# An antibody Fv against a helical face of ORF29

The surface covered by this antibody Fv lay at the C-terminal end of the bacterial protein ORF29: a helix rich in lysine and glutamate, its short tail, and the edge of a neighboring helix. Every structure and effect described here was predicted, and no binding measurements were involved.

Target sequence: MTTTNETNTLDIHFRGEKPKRLSFTQKAALHHRMIKILKGFNCEHSQSAANKLQATLKGMTGIKYTGWEACRKELAFEKAKFQLEKEGVL

Starting Fv: VH: QVQLQESGPGLVKPSETLSLTCTVSGGSISNYFWSWIRQPPGKGLEWIGYIFGSSRTNYNPSLKSRVTISVDTAKNQFSLNLNSVTAADTAVYYCAREPRMSSDSPNDESGLDVWGQGTPVTVSS VL: DIVMTQSPLSLPVTPGEPASMSCRSSQSLLRFDNRNYLDWYLQKPGQSPQLLIYLASKRFSGVSDRFSGSGSGTNFTLKISRVEAEDVGVYYCMQSVRRPYTFGPGTKVDIK

Folding the sequences together gives this model.
Amino acid sequence: MTTTNETNTLDIHFRGEKPKRLSFTQKAALHHRMIKILKGFNCEHSQSAANKLQATLKGMTGIKYTGWEACRKELAFEKAKFQLEKEGVL
Amino acid sequence: QVQLQESGPGLVKPSETLSLTCTVSGGSISNYFWSWIRQPPGKGLEWIGYIFGSSRTNYNPSLKSRVTISVDTAKNQFSLNLNSVTAADTAVYYCAREPRMSSDSPNDESGLDVWGQGTPVTVSS
Amino acid sequence: DIVMTQSPLSLPVTPGEPASMSCRSSQSLLRFDNRNYLDWYLQKPGQSPQLLIYLASKRFSGVSDRFSGSGSGTNFTLKISRVEAEDVGVYYCMQSVRRPYTFGPGTKVDIK
């Protein structure tokens, strides 16, 4: 069930789309922070999502997330956004 | 081990600028949020704002037009300037530290975990 | 701004007995990360505030286990299992989920 239309829509908006109004530096900071957060969740799905984000930062394309990885990525995104807004980066 | 100490004049004339400094000892300025909080006599606490890093500030909108918070990393200090003061600005002013949220551990530290002793400021002609 | 309220505003206590106080917020303090950004501070007479509880329920280092925090969303409680004379002061809750950070009006704890 991790590759349904809902997963693909989330992937497009969450994983693959550039957030609007963010600079390159802000987007990079967001992704790096998400990777640190995902590694801190200390679970297989979060580690896999972190590795996939790292690969994206290194220029890999076509990366797909499972439903569990997408769920963990969404949690990490919201936490990263909260932290970086507080720090004045976003 | 980290200690904060406020310093500055205790009496300020109306319309002038209130300037306070908080000296940080036993730790680095880096990687913490540094807040100013005030408490009018017999009243509650009001958060003024914080600074993160060298220049990333956030101010209470109620004071934003009059307040500046800055850091001097060489002196390990951060400062408050509040312009155009009135009697309503009479209060005890506190500096306080807040940890940066950890991104690589489920054990987040949070809260204003170290406070200065506070410095009373009276605005009077 | 998130409005914080506390009740009671005055809480007379007897040493050795339990005490309880509440804090409410005008908006949820629960973030998507499943944490409530609510702190409790004690200001003893003549002193600066000191952190007791952060993230609604976590005791700060060195704080007695007589203190416990609970609650979620918009309703929070601080309990003291056995009140001691040194617990006298004003207890403030504060939210840090959004800026500006806002404090409640305080609960003044006094010995009867």

H: and L: mark the binder's heavy and light chains, each numbered sequentially, and unprefixed residues belong to the target. Each variant was built on, and compared with, the template, meaning the best design so far.

## Around K86 and K79

The first variant paired H:Y50L+H:R56Y in CDR-H2. H:Y50 had packed on K86 and hydrogen-bonded to its backbone, while H:R56 lay across E87, G88 and V89. Swapping these in left a much weaker predicted binder with no reliable pose. Leucine cannot supply that hydrogen bond, though either mutation could have been responsible.

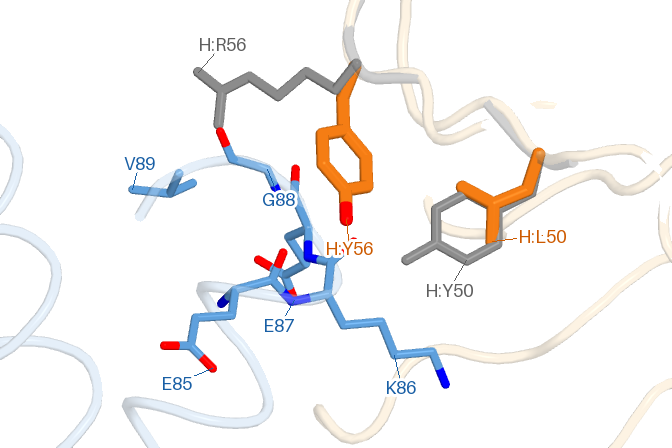
H:Y50L and H:R56Y beside K86 to V89, with old side chains gray, new ones orange and target residues blue. Each close-up shows one of several predicted models, with close polar atoms joined by dashes; some don't hold up in repeat predictions, and the text doesn't count them.

H:D108T+L:R35K changed two neighbors of K79: the aspartate formed a salt bridge with it, and the arginine placed a like charge nearby. Given this pair, the variant was expected to roughly equal the template, which was retained. H:T108 made no lasting contact, but H:E109 and L:D33 now bridged to K79, apparently compensating. L:K35 preserved the like charge.

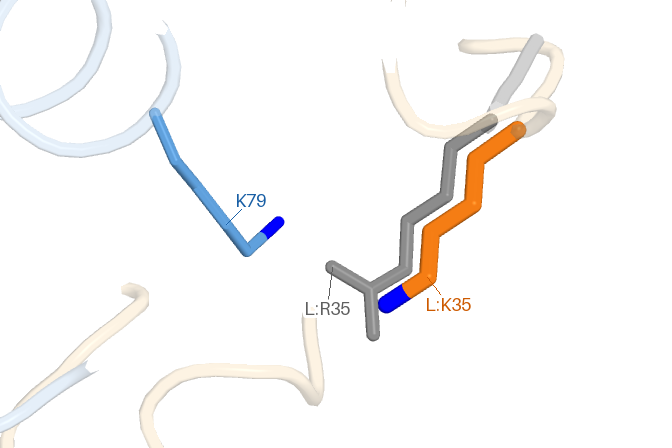
L:R35K beside K79.

## CDR-L1 and the heavy-chain aromatics

In L:R31Y+L:F32Y, the old arginine had rested on F82 and the phenylalanine on E78. With these mutations, the Fv was predicted to bind more readily, and it became the template. L:Y31 packed on F82 and E78 and hydrogen-bonded to E78, while L:Y32 touched R15 as well as E78. H:M101 lost contact with F82. Tyrosine plausibly suited this spot by offering a ring to the phenylalanine and a hydroxyl to the glutamate.

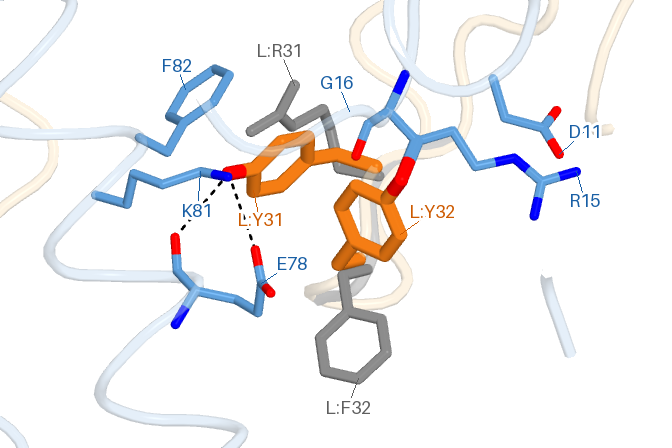
L:R31Y and L:F32Y with R15, E78 and F82.

H:F52Y+L:Y31A added a hydroxyl to the ring lying on E87 and removed the ring spanning E78 and F82. Computed against the template, the outcome was strongly negative for binding. No dependable pose emerged, perhaps because alanine was too short to cover F82.

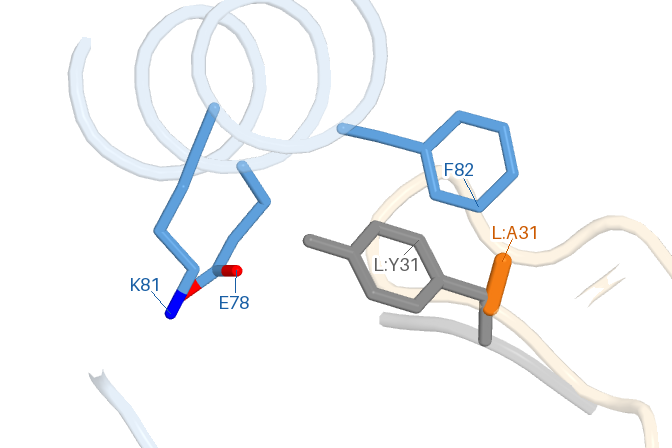
L:Y31A near E78, K81 and F82.

H:D104N+L:Y31A combined the same truncation with neutralizing an aspartate that only grazed K36 and G40. Under this pair, predicted binding was far worse, again without a settled pose. Two such results with different partners pointed to L:Y31A, although it was never tested alone.

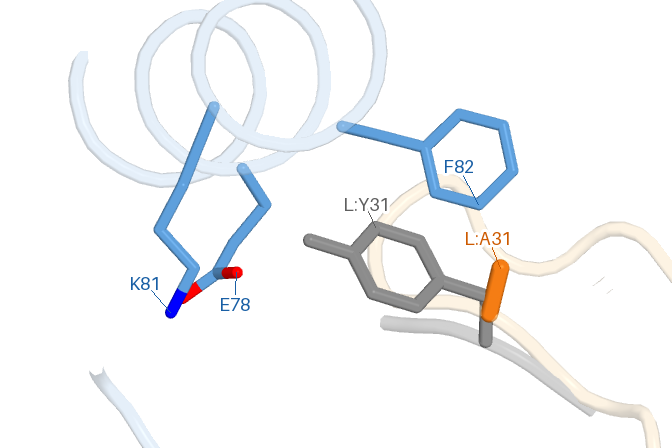
L:Y31A with target residues E78, K81 and F82.

H:F52E+L:S28T replaced the ring on E87 and a serine with no regular target contact. The swap gave a much weaker predicted binder that could not be placed with confidence. Setting a carboxylate against E87 seemed the likelier cause, as it would trade packing for repulsion.

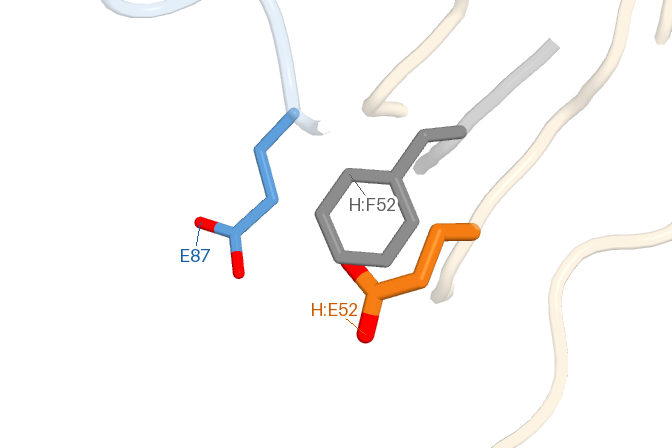
H:F52E beside E87.

H:F33I+L:Y37W altered two more rings: H:F33 had packed on K86 and E87, and L:Y37 on F82. This variant was expected to fall far short of the template, and its pose was uncertain. Isoleucine may have covered the two long side chains poorly, or tryptophan may have crowded F82.

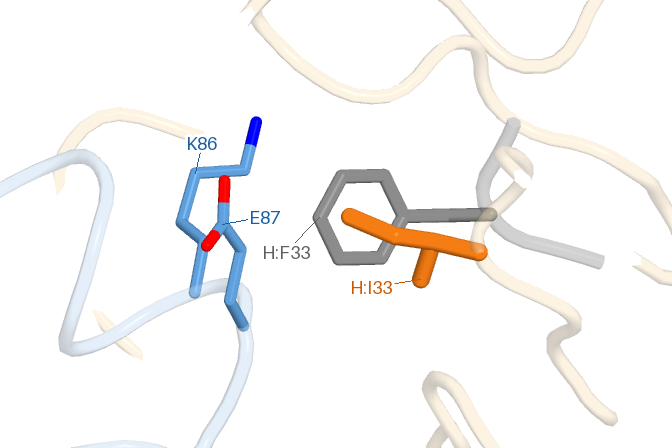
H:F33I beside K86 and E87.

H:F33I+L:Y37G changed the same contacts, this time deleting the side chain next to F82. The Fv was now predicted to bind far less readily, with no convincing pose. The shared H:F33I could explain both results, so the size tolerance of L:37 remained unclear.

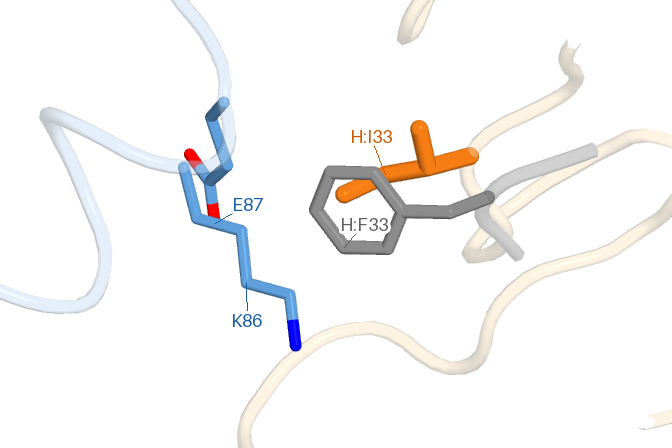
H:F33I with target residues K86 and E87.

## Polar groups facing E78 and K86

H:E98Q+L:Y31R neutralized the salt-bridge partner of K86 and put arginine back in place of the tyrosine on E78 and F82. The computed effect on binding was strongly negative. The pose shifted, bringing H:N107 to F41 and K79, and H:E109 to F82. H:Q98 still hydrogen-bonded to K86, but L:R31 packed only on F82. Losing both the charge pair and the E78 hydrogen bond probably outweighed the new contacts.

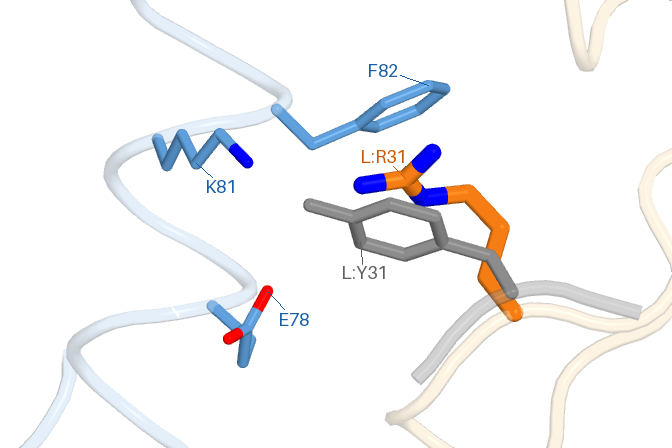
L:Y31R near E78, K81 and F82.

L:Y32F+L:Y101F removed two hydroxyls. L:Y32 had packed on R15 and E78, while L:Y101, hydrogen-bonded to K86 in the starting design, only brushed it in this template. Under these mutations, modelled binding was worse. L:F32 kept E78 but lost R15, and L:F101 stayed marginal, so the contacts offered only a partial explanation.

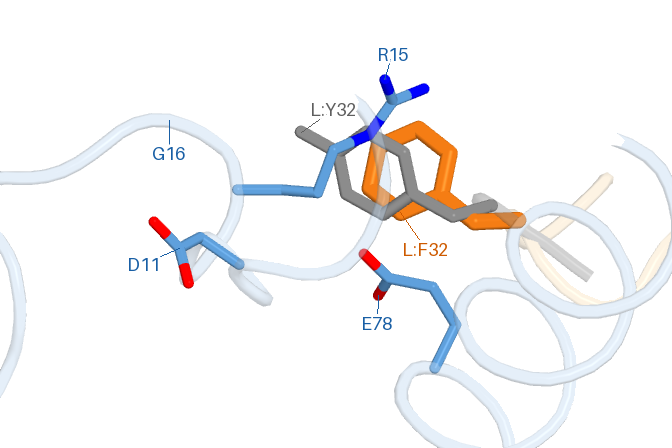
L:Y32F near R15 and E78.

## CDR-H3 and its light-chain neighbors

H:S102K+L:Y37F lengthened a serine that scarcely reached Q83 and took the hydroxyl off a ring on F82. Swapping these in gave a stronger predicted binder, which became the template. L:F37 stayed on F82, and H:K102 only skimmed K79 and Q83. Elsewhere, H:M101 regained F82, the H:S105 backbone hydrogen-bonded to K79, and H:D108 bridged to it. L:R35 no longer sat close to K79, and L:Y31 stopped packing on E78. The benefit may have come from these rearrangements, and neither mutation could be credited alone.

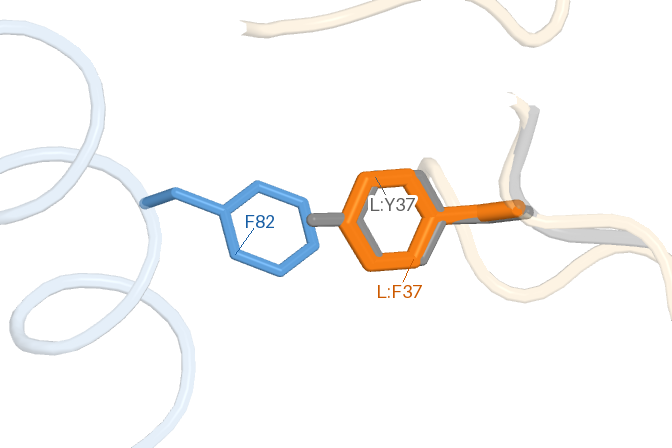
L:Y37F beside F82.

In H:M101L+L:D33E, the methionine had packed on F82 and Q83, and the aspartate on L75. The variant was expected to surpass the template, and it took over that role. H:L101 kept both contacts, while L:E33 packed on K79 and formed a salt bridge with it, replacing the bonds from H:S105 and H:D108. H:R100 packed on E87, H:D104 met K36, and the H:K102 backbone bonded to Q83, while L:Y32 left E78. Glutamate's extra reach and leucine's lower flexibility could both have helped.

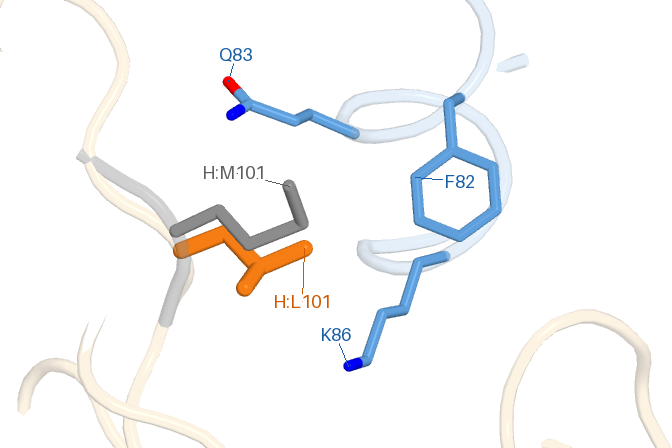
H:M101L with F82, Q83 and K86.

H:S103D+H:E109L changed a serine packed on K36 and I37 and a glutamate without stable contacts. So mutated, the Fv was predicted to bind less readily. H:D103 formed salt bridges with R33 and K36 but left I37, and H:L109 found no partner. H:D108 replaced L:E33 in bridging to K79, and H:D104 lost K36. The new charge pairs apparently did not repay the disturbed contacts.

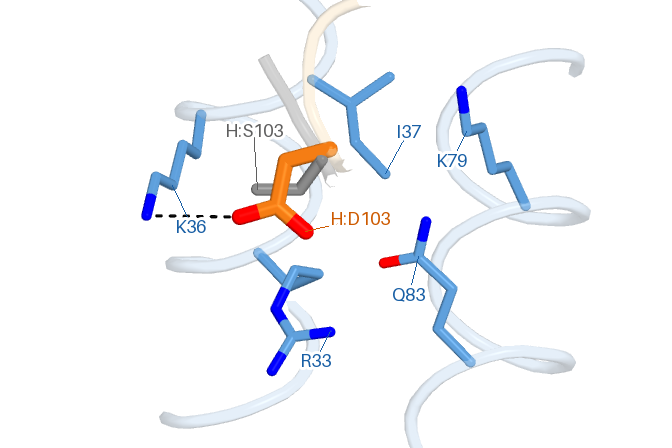
H:S103D with R33, K36 and I37.

## Along both sides of the helix

H:Y50F+H:R56N removed the hydroxyl bonded to the K86 backbone and shortened the arginine covering E87 and G88. Compared with the template, the computed outcome was negative for binding. H:F50 still packed on K86, H:N56 bonded to the K86 and E87 backbone, and L:Y101 bonded to K86. However, the G88 contact and a hydrogen bond from L:R99 to the E85 backbone disappeared. The new bonds seemed an incomplete substitute for the original arrangement.

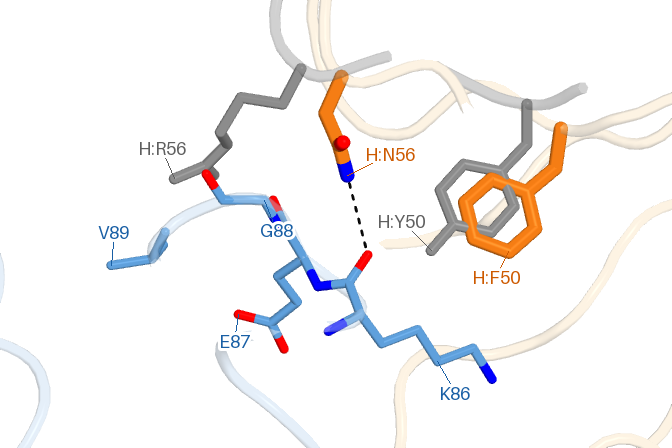
H:Y50F and H:R56N beside K86, E87 and G88.

H:S105A+L:Y32R changed a serine at the fringe of K79 and a tyrosine that by now packed on K79 and F82 and hydrogen-bonded to Q83. Under this pair, predicted binding was far worse. L:R32 lay on E78, close to the like charge of R15. H:A105 reached F41 and nearby light-chain residues gained contacts, but H:D104 lost K36. Exchanging a well-seated ring for a repelled charge was the likely cost.

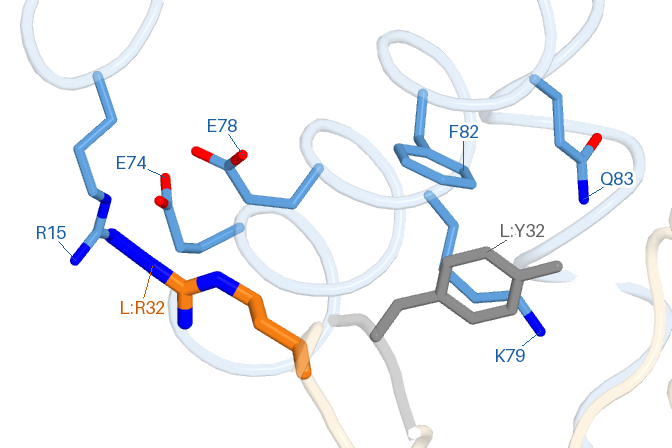
L:Y32R with R15, E78, K79, F82 and Q83.

L:S96A+L:Y101F removed hydroxyls from CDR-L3 residues in only faint contact with F82 and K86, respectively. The swap left a weaker predicted binder. L:A96 remained peripheral and L:F101 packed on K86, which did not explain the decline. Both variants carrying L:Y101F had fared worse, hinting that this hydroxyl mattered.

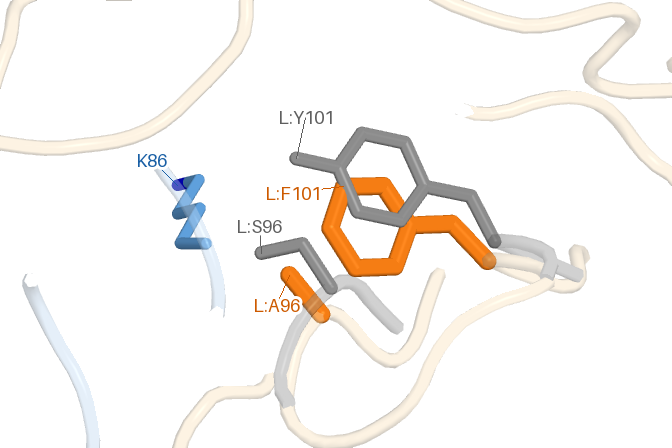
L:S96A and L:Y101F, with K86.

H:R56L+H:S103D replaced the arginine on E87 and G88 and the serine on K36 and I37. This variant was expected to fall far short of the template. H:L56 kept both contacts but offered no positive charge near E87. H:D103 bridged to K36, and once more the I37 contact, the H:D104 packing on K36 and the L:E33 salt bridge were lost, despite gains by H:K102, H:D108 and L:Y32. The repeated pattern suggested that aspartate unsettled this loop.

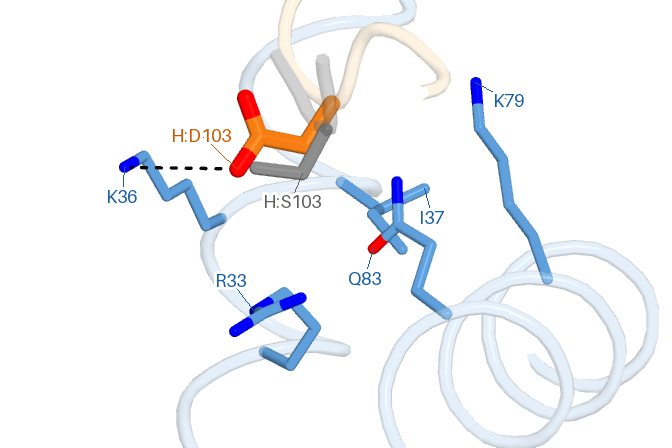
H:S103D near R33, K36, I37 and K79.

## The interface as a whole

The best design carried H:M101L+H:S102K+L:R31Y+L:F32Y+L:D33E+L:Y37F. It was predicted to bind far better than the starting Fv, with a confidently modelled interface.

Final Fv: VH: QVQLQESGPGLVKPSETLSLTCTVSGGSISNYFWSWIRQPPGKGLEWIGYIFGSSRTNYNPSLKSRVTISVDTAKNQFSLNLNSVTAADTAVYYCAREPRLKSDSPNDESGLDVWGQGTPVTVSS VL: DIVMTQSPLSLPVTPGEPASMSCRSSQSLLYYENRNFLDWYLQKPGQSPQLLIYLASKRFSGVSDRFSGSGSGTNFTLKISRVEAEDVGVYYCMQSVRRPYTFGPGTKVDIK

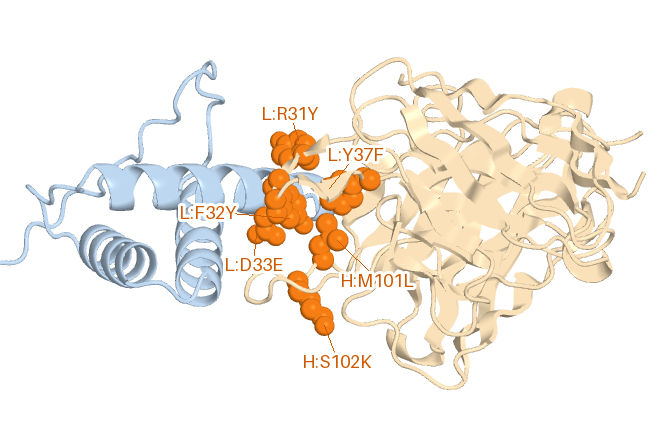
The final complex, with the target pale blue, the binder pale orange and mutated side chains as orange spheres.

Because mutations came in pairs, preferences at single positions remained inferences. The predictions favored enclosing F82 with aromatic and aliphatic side chains: L:Y31, L:Y32, L:F37 and H:L101. Around K86 and E87, they favored keeping the rings of H:F33, H:F52, H:Y50 and L:Y101, including both hydroxyls, along with the long H:R56. The favored charge pairs were H:E98 with K86, H:R100 with E87 and L:E33 with K79, while a small, neutral H:S103 suited K36 and I37.

The predictions argued against replacing those rings with smaller or charged side chains, placing an acid against E87 or a base near R15, and adding salt bridges at the expense of existing packing.